Engineer: An arginine stands out from a glycine-rich loop at this site on a putative acetyltransferase from Saccharibacillus. The target is: MNQKASGRADYAIRDEIEGDAGRLIELFGQLGYPVSEEELSLRLTALRRREDYAIRVAERDRKLIGMIAFHSEMALLQPTCEVRVMALVVAEQERGSGIGGRLLAEAEDWARDRNASYMRLNSGIREERSKAHIFYRSRGYDSGSIGFSKKLRTDSERQSAKSE

The starting 79-residue minibinder is: GEPLDVEQIENLDRSDKKAIESMELIGINEEEYAYFARLRPIDSDAKWFAVLEVDKETKRLRGFNLFDDDGEIYMIINR

Analyst: The interfaces are modelled and the binding effects predicted from them, so neither is measured.

Engineer: In the binder, do asparagine in place of Asp16, serine in place of Gly63 and valine in place of Asn65 strengthen binding?

Analyst: Yes, predicted binding strengthens, and all three stay. Val65 gives up a hydrogen bond to target Ser123, but the pose shifts and binder Glu53 and Arg62 bond there instead. Ser63 settles against target Asn122.

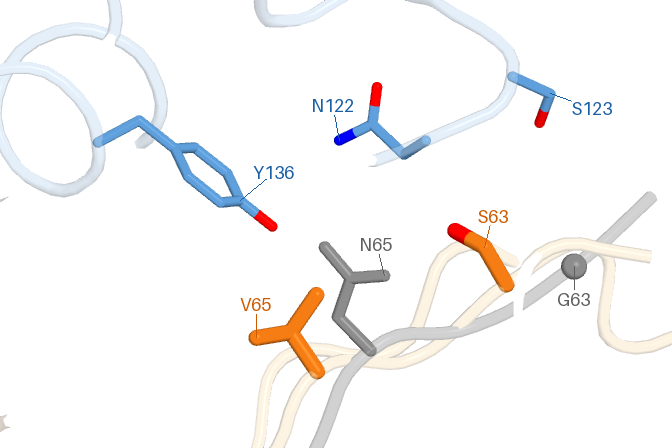
Valine in place of Asn65 and serine in place of Gly63 (old gray, new orange), with target Asn122, Ser123 and Tyr136 (blue). Only one of the repeated predictions is pictured each time, with dashes for its possible hydrogen bonds; the description keeps to bonds found in a majority of the models.

Engineer: What affinity change is expected from adding glutamate in place of Gln8, threonine in place of Ser15 and lysine in place of Arg62?

Analyst: An increase, so these carry forward. Lys62 touches target Ser123 without arginine's hydrogen bond, while binder Asn16 gains one to the backbone of target Leu31, which may compensate.

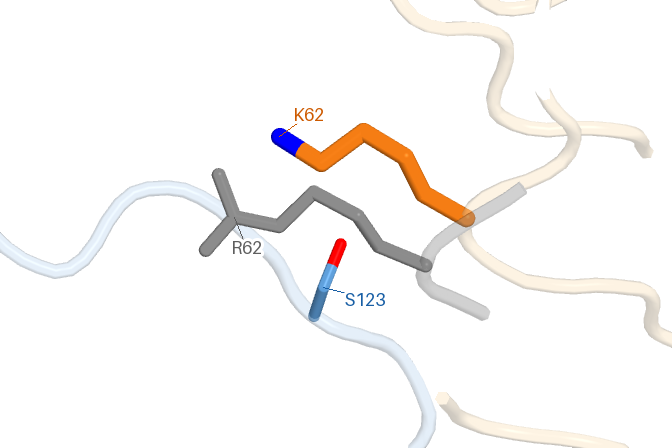
Lysine in place of Arg62, with target Ser123.

Engineer: Would valine in place of Asp13, alanine in place of Lys18 and isoleucine in place of Met23 mature affinity?

Analyst: Yes, predicted affinity rises greatly, making this the best design so far. None of the new residues holds a steady target contact, so the effect seems indirect. The pose shifts, trading some contacts for hydrogen bonds from binder Asn16 to the target's Arg95 and Gln30 backbone.

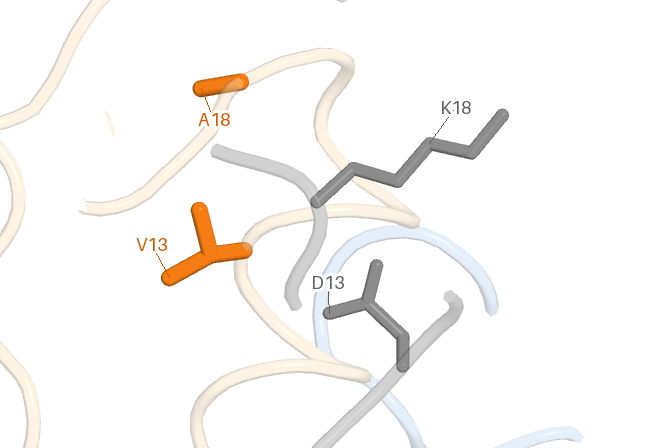
Valine in place of Asp13 and alanine in place of Lys18, with the old binder overlaid on the new pose.

Engineer: Is that design likely to gain or lose affinity with aspartate in place of Glu72, leucine in place of Tyr74 and glutamate in place of Asn78?

Analyst: Likely to lose, so these are dropped. Glu78 forms a salt bridge with target Arg84 but forfeits hydrogen bonds to the backbone of target Val85 and Ser123. Unlike an amide, a carboxylate cannot donate hydrogen bonds, which may matter here.

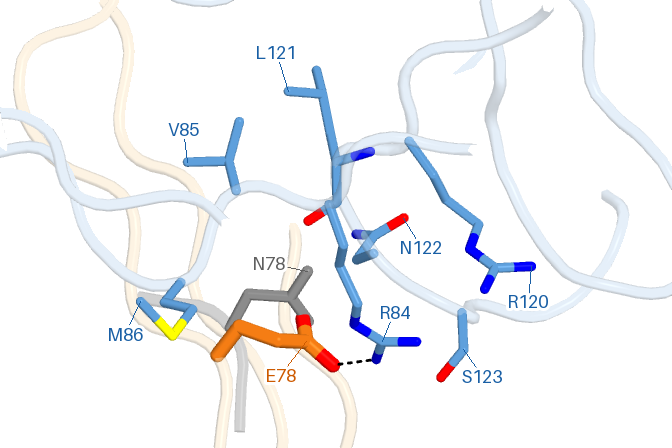
Glutamate in place of Asn78, with target Arg84, Val85 and Ser123.

Engineer: Do valine in place of Leu12, serine in place of Ile73 and valine in place of Ile76 improve on the best design so far?

Analyst: No, predicted binding weakens sharply, and no reliable pose emerges. Binder Ile73 had rested on target Leu104, and Ile76 on target Val85, Leu88 and Leu121. Smaller side chains may cover that hydrophobic surface poorly.

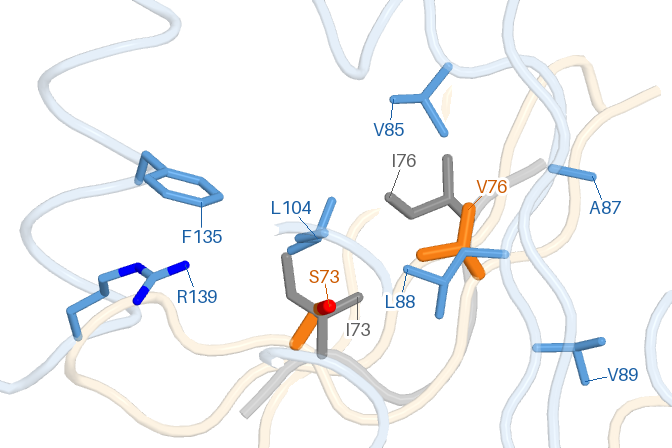
Valine in place of Ile76 and serine in place of Ile73, overlaid on the earlier pose, with target Val85, Leu88 and Leu104.

Engineer: What change is expected from asparagine in place of Thr15, histidine in place of Lys17 and leucine in place of Ile76?

Analyst: A large decrease in predicted affinity. His17 loses lysine's salt bridge to target Glu92, and binder Asn16 loses its hydrogen bonds as the pose shifts. Leu76 keeps the backbone bond to target Leu88 but not the packing against it, suggesting that branching matters.

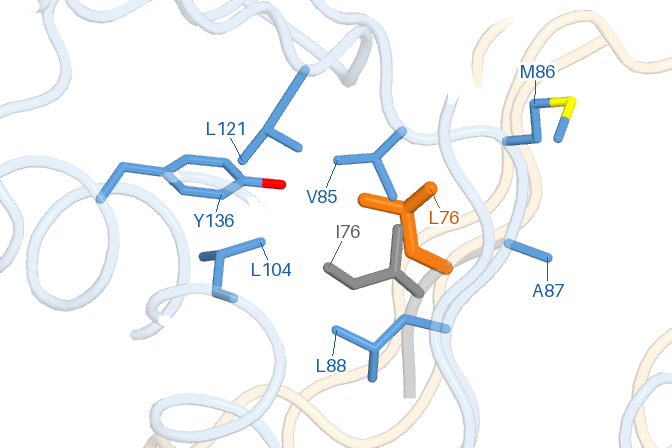
Leucine in place of Ile76, with target Val85, Leu88 and Leu121.

Engineer: Would threonine in place of Ile28, glutamate in place of Asp68 and methionine in place of Asn78 count as affinity-maturing?

Analyst: No, they erode predicted affinity. Met78 adds packing against target Leu121 but lacks asparagine's bonds to the target's Val85 and Ser123 backbone. Binder Arg38 also approaches target Lys131, a possible repulsion.

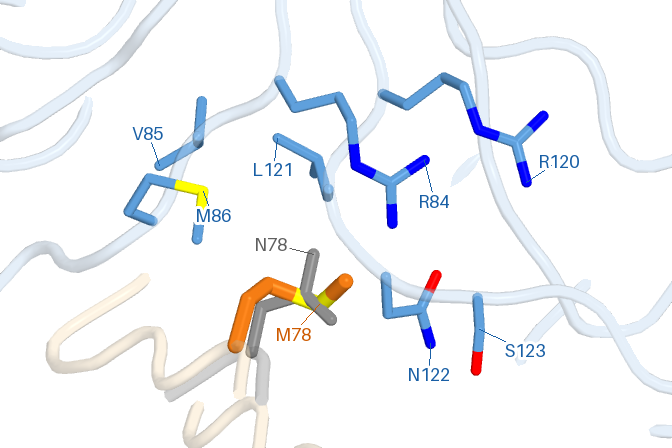
Methionine in place of Asn78, with target Val85, Leu121 and Ser123.

Engineer: Assess leucine in place of Trp48, glutamine in place of Ser63 and asparagine in place of Tyr74.

Analyst: This variant is predicted to lose much affinity. Gln63 bonds to the backbone of target Asn122, but Asn74 lacks tyrosine's packing against target Gly96. The pose shifts and binder Asn16 loses its hydrogen bonds, plausibly outweighing the gain.

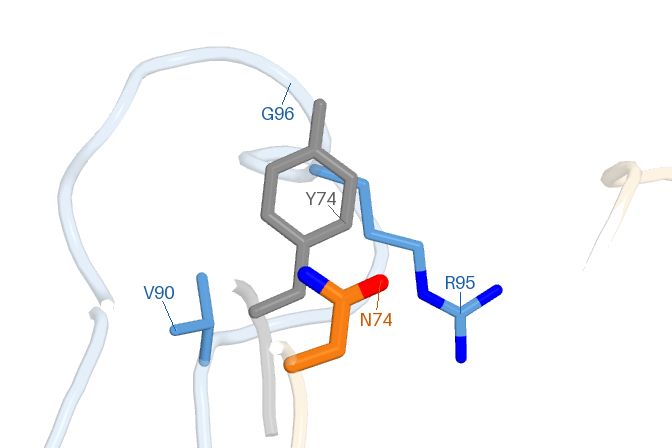
Asparagine in place of Tyr74, with target Val90, Arg95 and Gly96.

Engineer: Do histidine in place of Asn16, glutamine in place of Phe67 and methionine in place of Glu72 bring stronger binding?

Analyst: No, computed binding is far weaker, with no trustworthy pose. Possible costs are binder Asn16's bonds and binder Glu72's bond to the backbone of target Gly98.

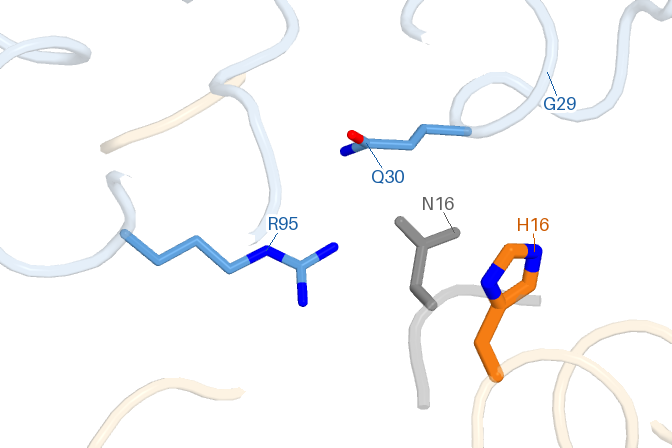
Histidine in place of Asn16, overlaid on the earlier pose, with target Gln30 and Arg95.

Engineer: How should affinity change with arginine in place of Lys17, arginine in place of Asn29 and tyrosine in place of Glu72?

Analyst: A steep decrease is predicted, and the binder cannot be placed confidently. Tyrosine may suit the target's Gly96 and Gly98 less well than glutamate, though the cause remains uncertain.

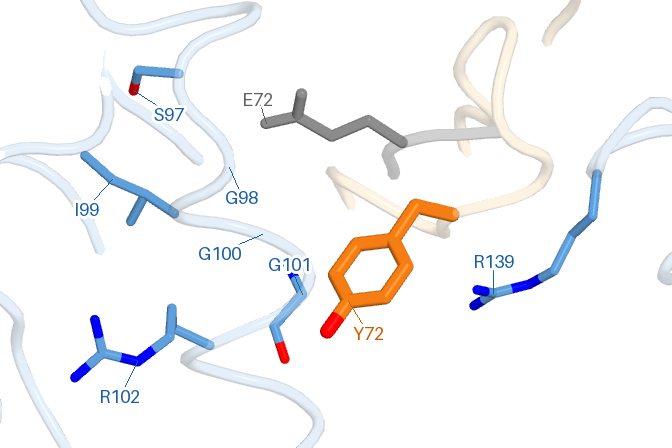
Tyrosine in place of Glu72, overlaid on the earlier pose, with target Ser97, Gly98 and Gly100.

Engineer: Would histidine in place of Glu53, histidine in place of Asp68 and glutamine in place of Tyr74 mature affinity?

Analyst: No, modelled affinity erodes severely. His68 and Gln74 both contact target Gly96, but His53 loses glutamate's packing and its bonds to the backbone of target Ser123 and Gly124, perhaps the greater effect.

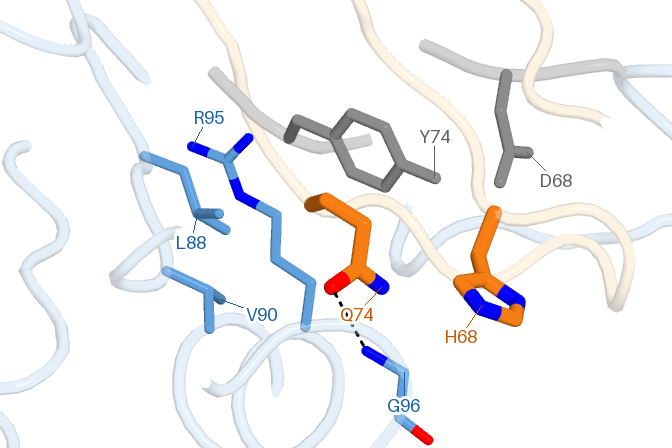
Glutamine in place of Tyr74 and histidine in place of Asp68, with target Arg95 and Gly96.

Engineer: Is a gain or loss likely with arginine in place of Glu2, arginine in place of Asn16 and serine in place of Asp70?

Analyst: A loss of affinity is predicted. Arg16 bonds to the backbone of target Leu31, abandoning target Gln30 and Arg95. The other two positions make no lasting contact, so that exchange is the likeliest cause.

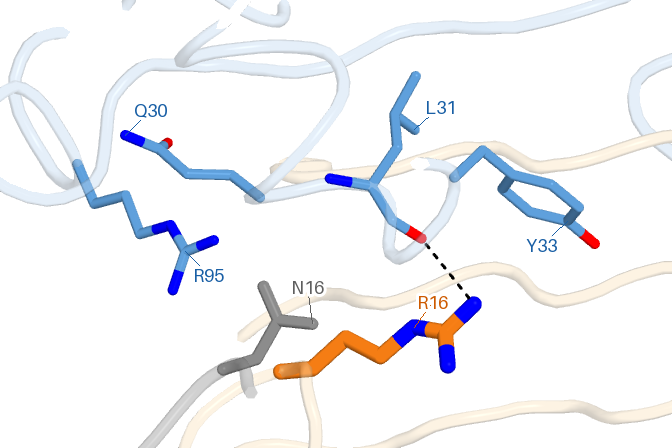
Arginine in place of Asn16, with target Gln30, Leu31 and Arg95.

Engineer: Does binding strengthen with phenylalanine in place of Lys17, serine in place of Ile26 and tyrosine in place of Ile76?

Analyst: No, it is predicted to weaken greatly, leaving no dependable pose. Phenylalanine cannot form a salt bridge with target Glu92, and tyrosine may fit poorly where binder Ile76 sat.

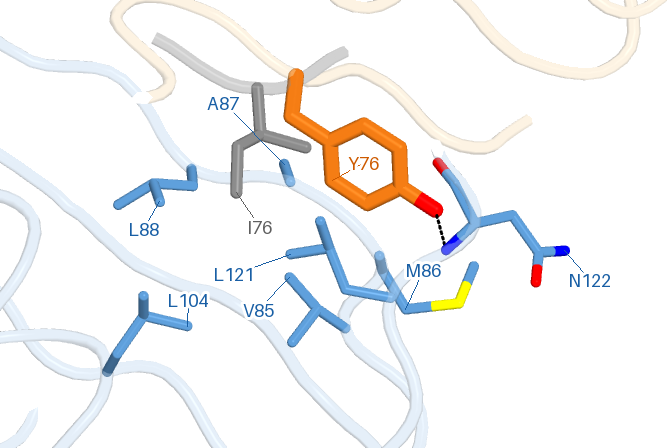
Tyrosine in place of Ile76, overlaid on the earlier pose, with target Val85, Leu88 and Leu121.

Engineer: What is expected from aspartate in place of Asn16, tyrosine in place of Phe67 and alanine in place of Met75?

Analyst: A large decrease in computed affinity, with a different pose. Tyr67 bonds to the backbone of target Ser123, and Ala75 still meets target Leu31. Asp16 only grazes target Gly32, so losing asparagine's bonds may again contribute.

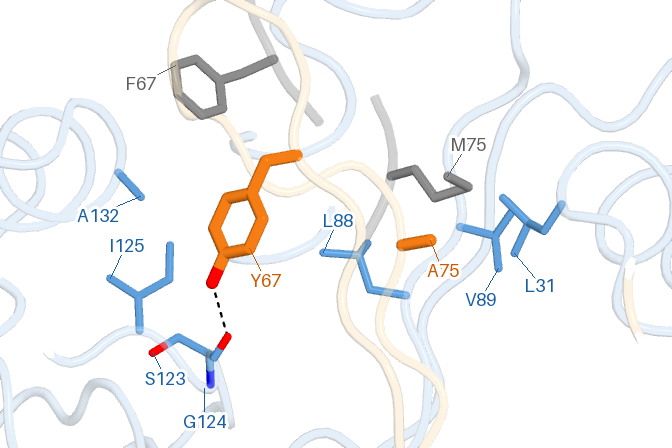
Alanine in place of Met75 and tyrosine in place of Phe67, with target Leu31, Ser123 and Ala132.

Engineer: Are aspartate in place of Glu53, proline in place of Lys62 and lysine in place of Glu72 affinity-maturing?

Analyst: No, predicted affinity erodes sharply, and the pose is unresolved. Aspartate may fall short of target Ser123 and Gly124, proline can disrupt a strand, and lysine reverses the charge facing target Gly98.

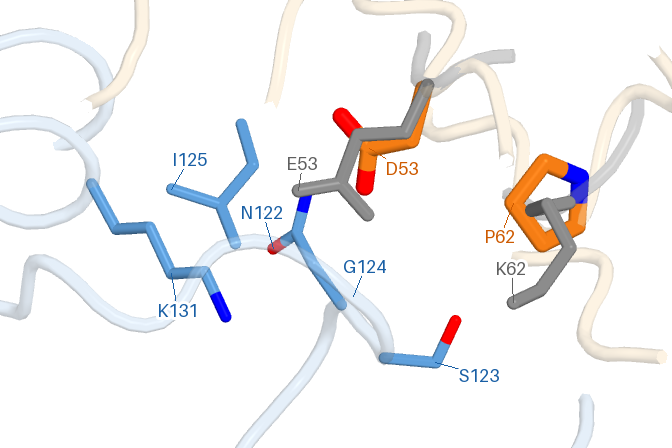
Aspartate in place of Glu53 and proline in place of Lys62, overlaid on the earlier pose, with target Ser123 and Gly124.

Engineer: Assess methionine in place of Leu12, arginine in place of Lys62 and valine in place of Ile73.

Analyst: A large affinity loss is predicted. The pose shifts and binder Tyr74 leaves target Gly96, yet Val73 still meets target Leu104 and Arg62 bonds to target Ser123. The contacts don't explain so large a drop.

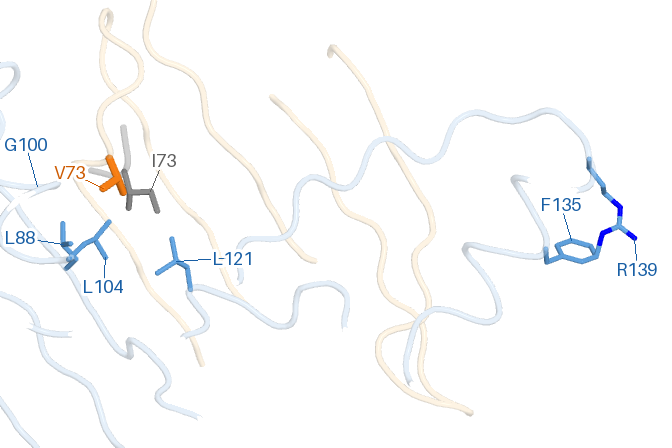
Valine in place of Ile73, with target Gly100 and Leu104.

Engineer: Which design comes out best overall?

Analyst: The third variant, which carries the first nine substitutions and is predicted to bind far better than the start: GEPLDVEEIENLVRTNKAAIESIELIGINEEEYAYFARLRPIDSDAKWFAVLEVDKETKRLKSFVLFDDDGEIYMIINR

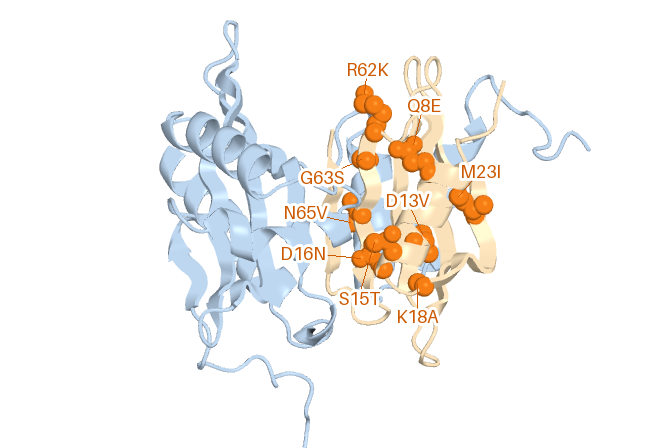
The final complex, with the target pale blue, the binder pale orange and substituted side chains as orange spheres.

Engineer: What does this target want from a binder?

Analyst: The predictions favor a binder strand whose Tyr74, Ile76 and Asn78 pair backbone to backbone with target Val90, Leu88 and Met86. That pairing survives in several losing variants, so side chains appear to matter too: an aromatic ring at 74, isoleucine's shape at 76 and an amide at 78. Hydrophobic binder residues add cover, Ile73 over target Leu104, and Met75 and Ile77 over target Leu31.

Around that strand, they favor the binder's Asn16 amide for target Gln30 and Arg95, its Lys17 for target Glu92, and its Glu53 and Glu72, whose carboxylates accept hydrogen bonds from the target's loop backbones. They disfavor reshaping binder Ile76 or trading those polar contacts for new ones elsewhere. Since substitutions always come in threes, each single-position preference remains an inference.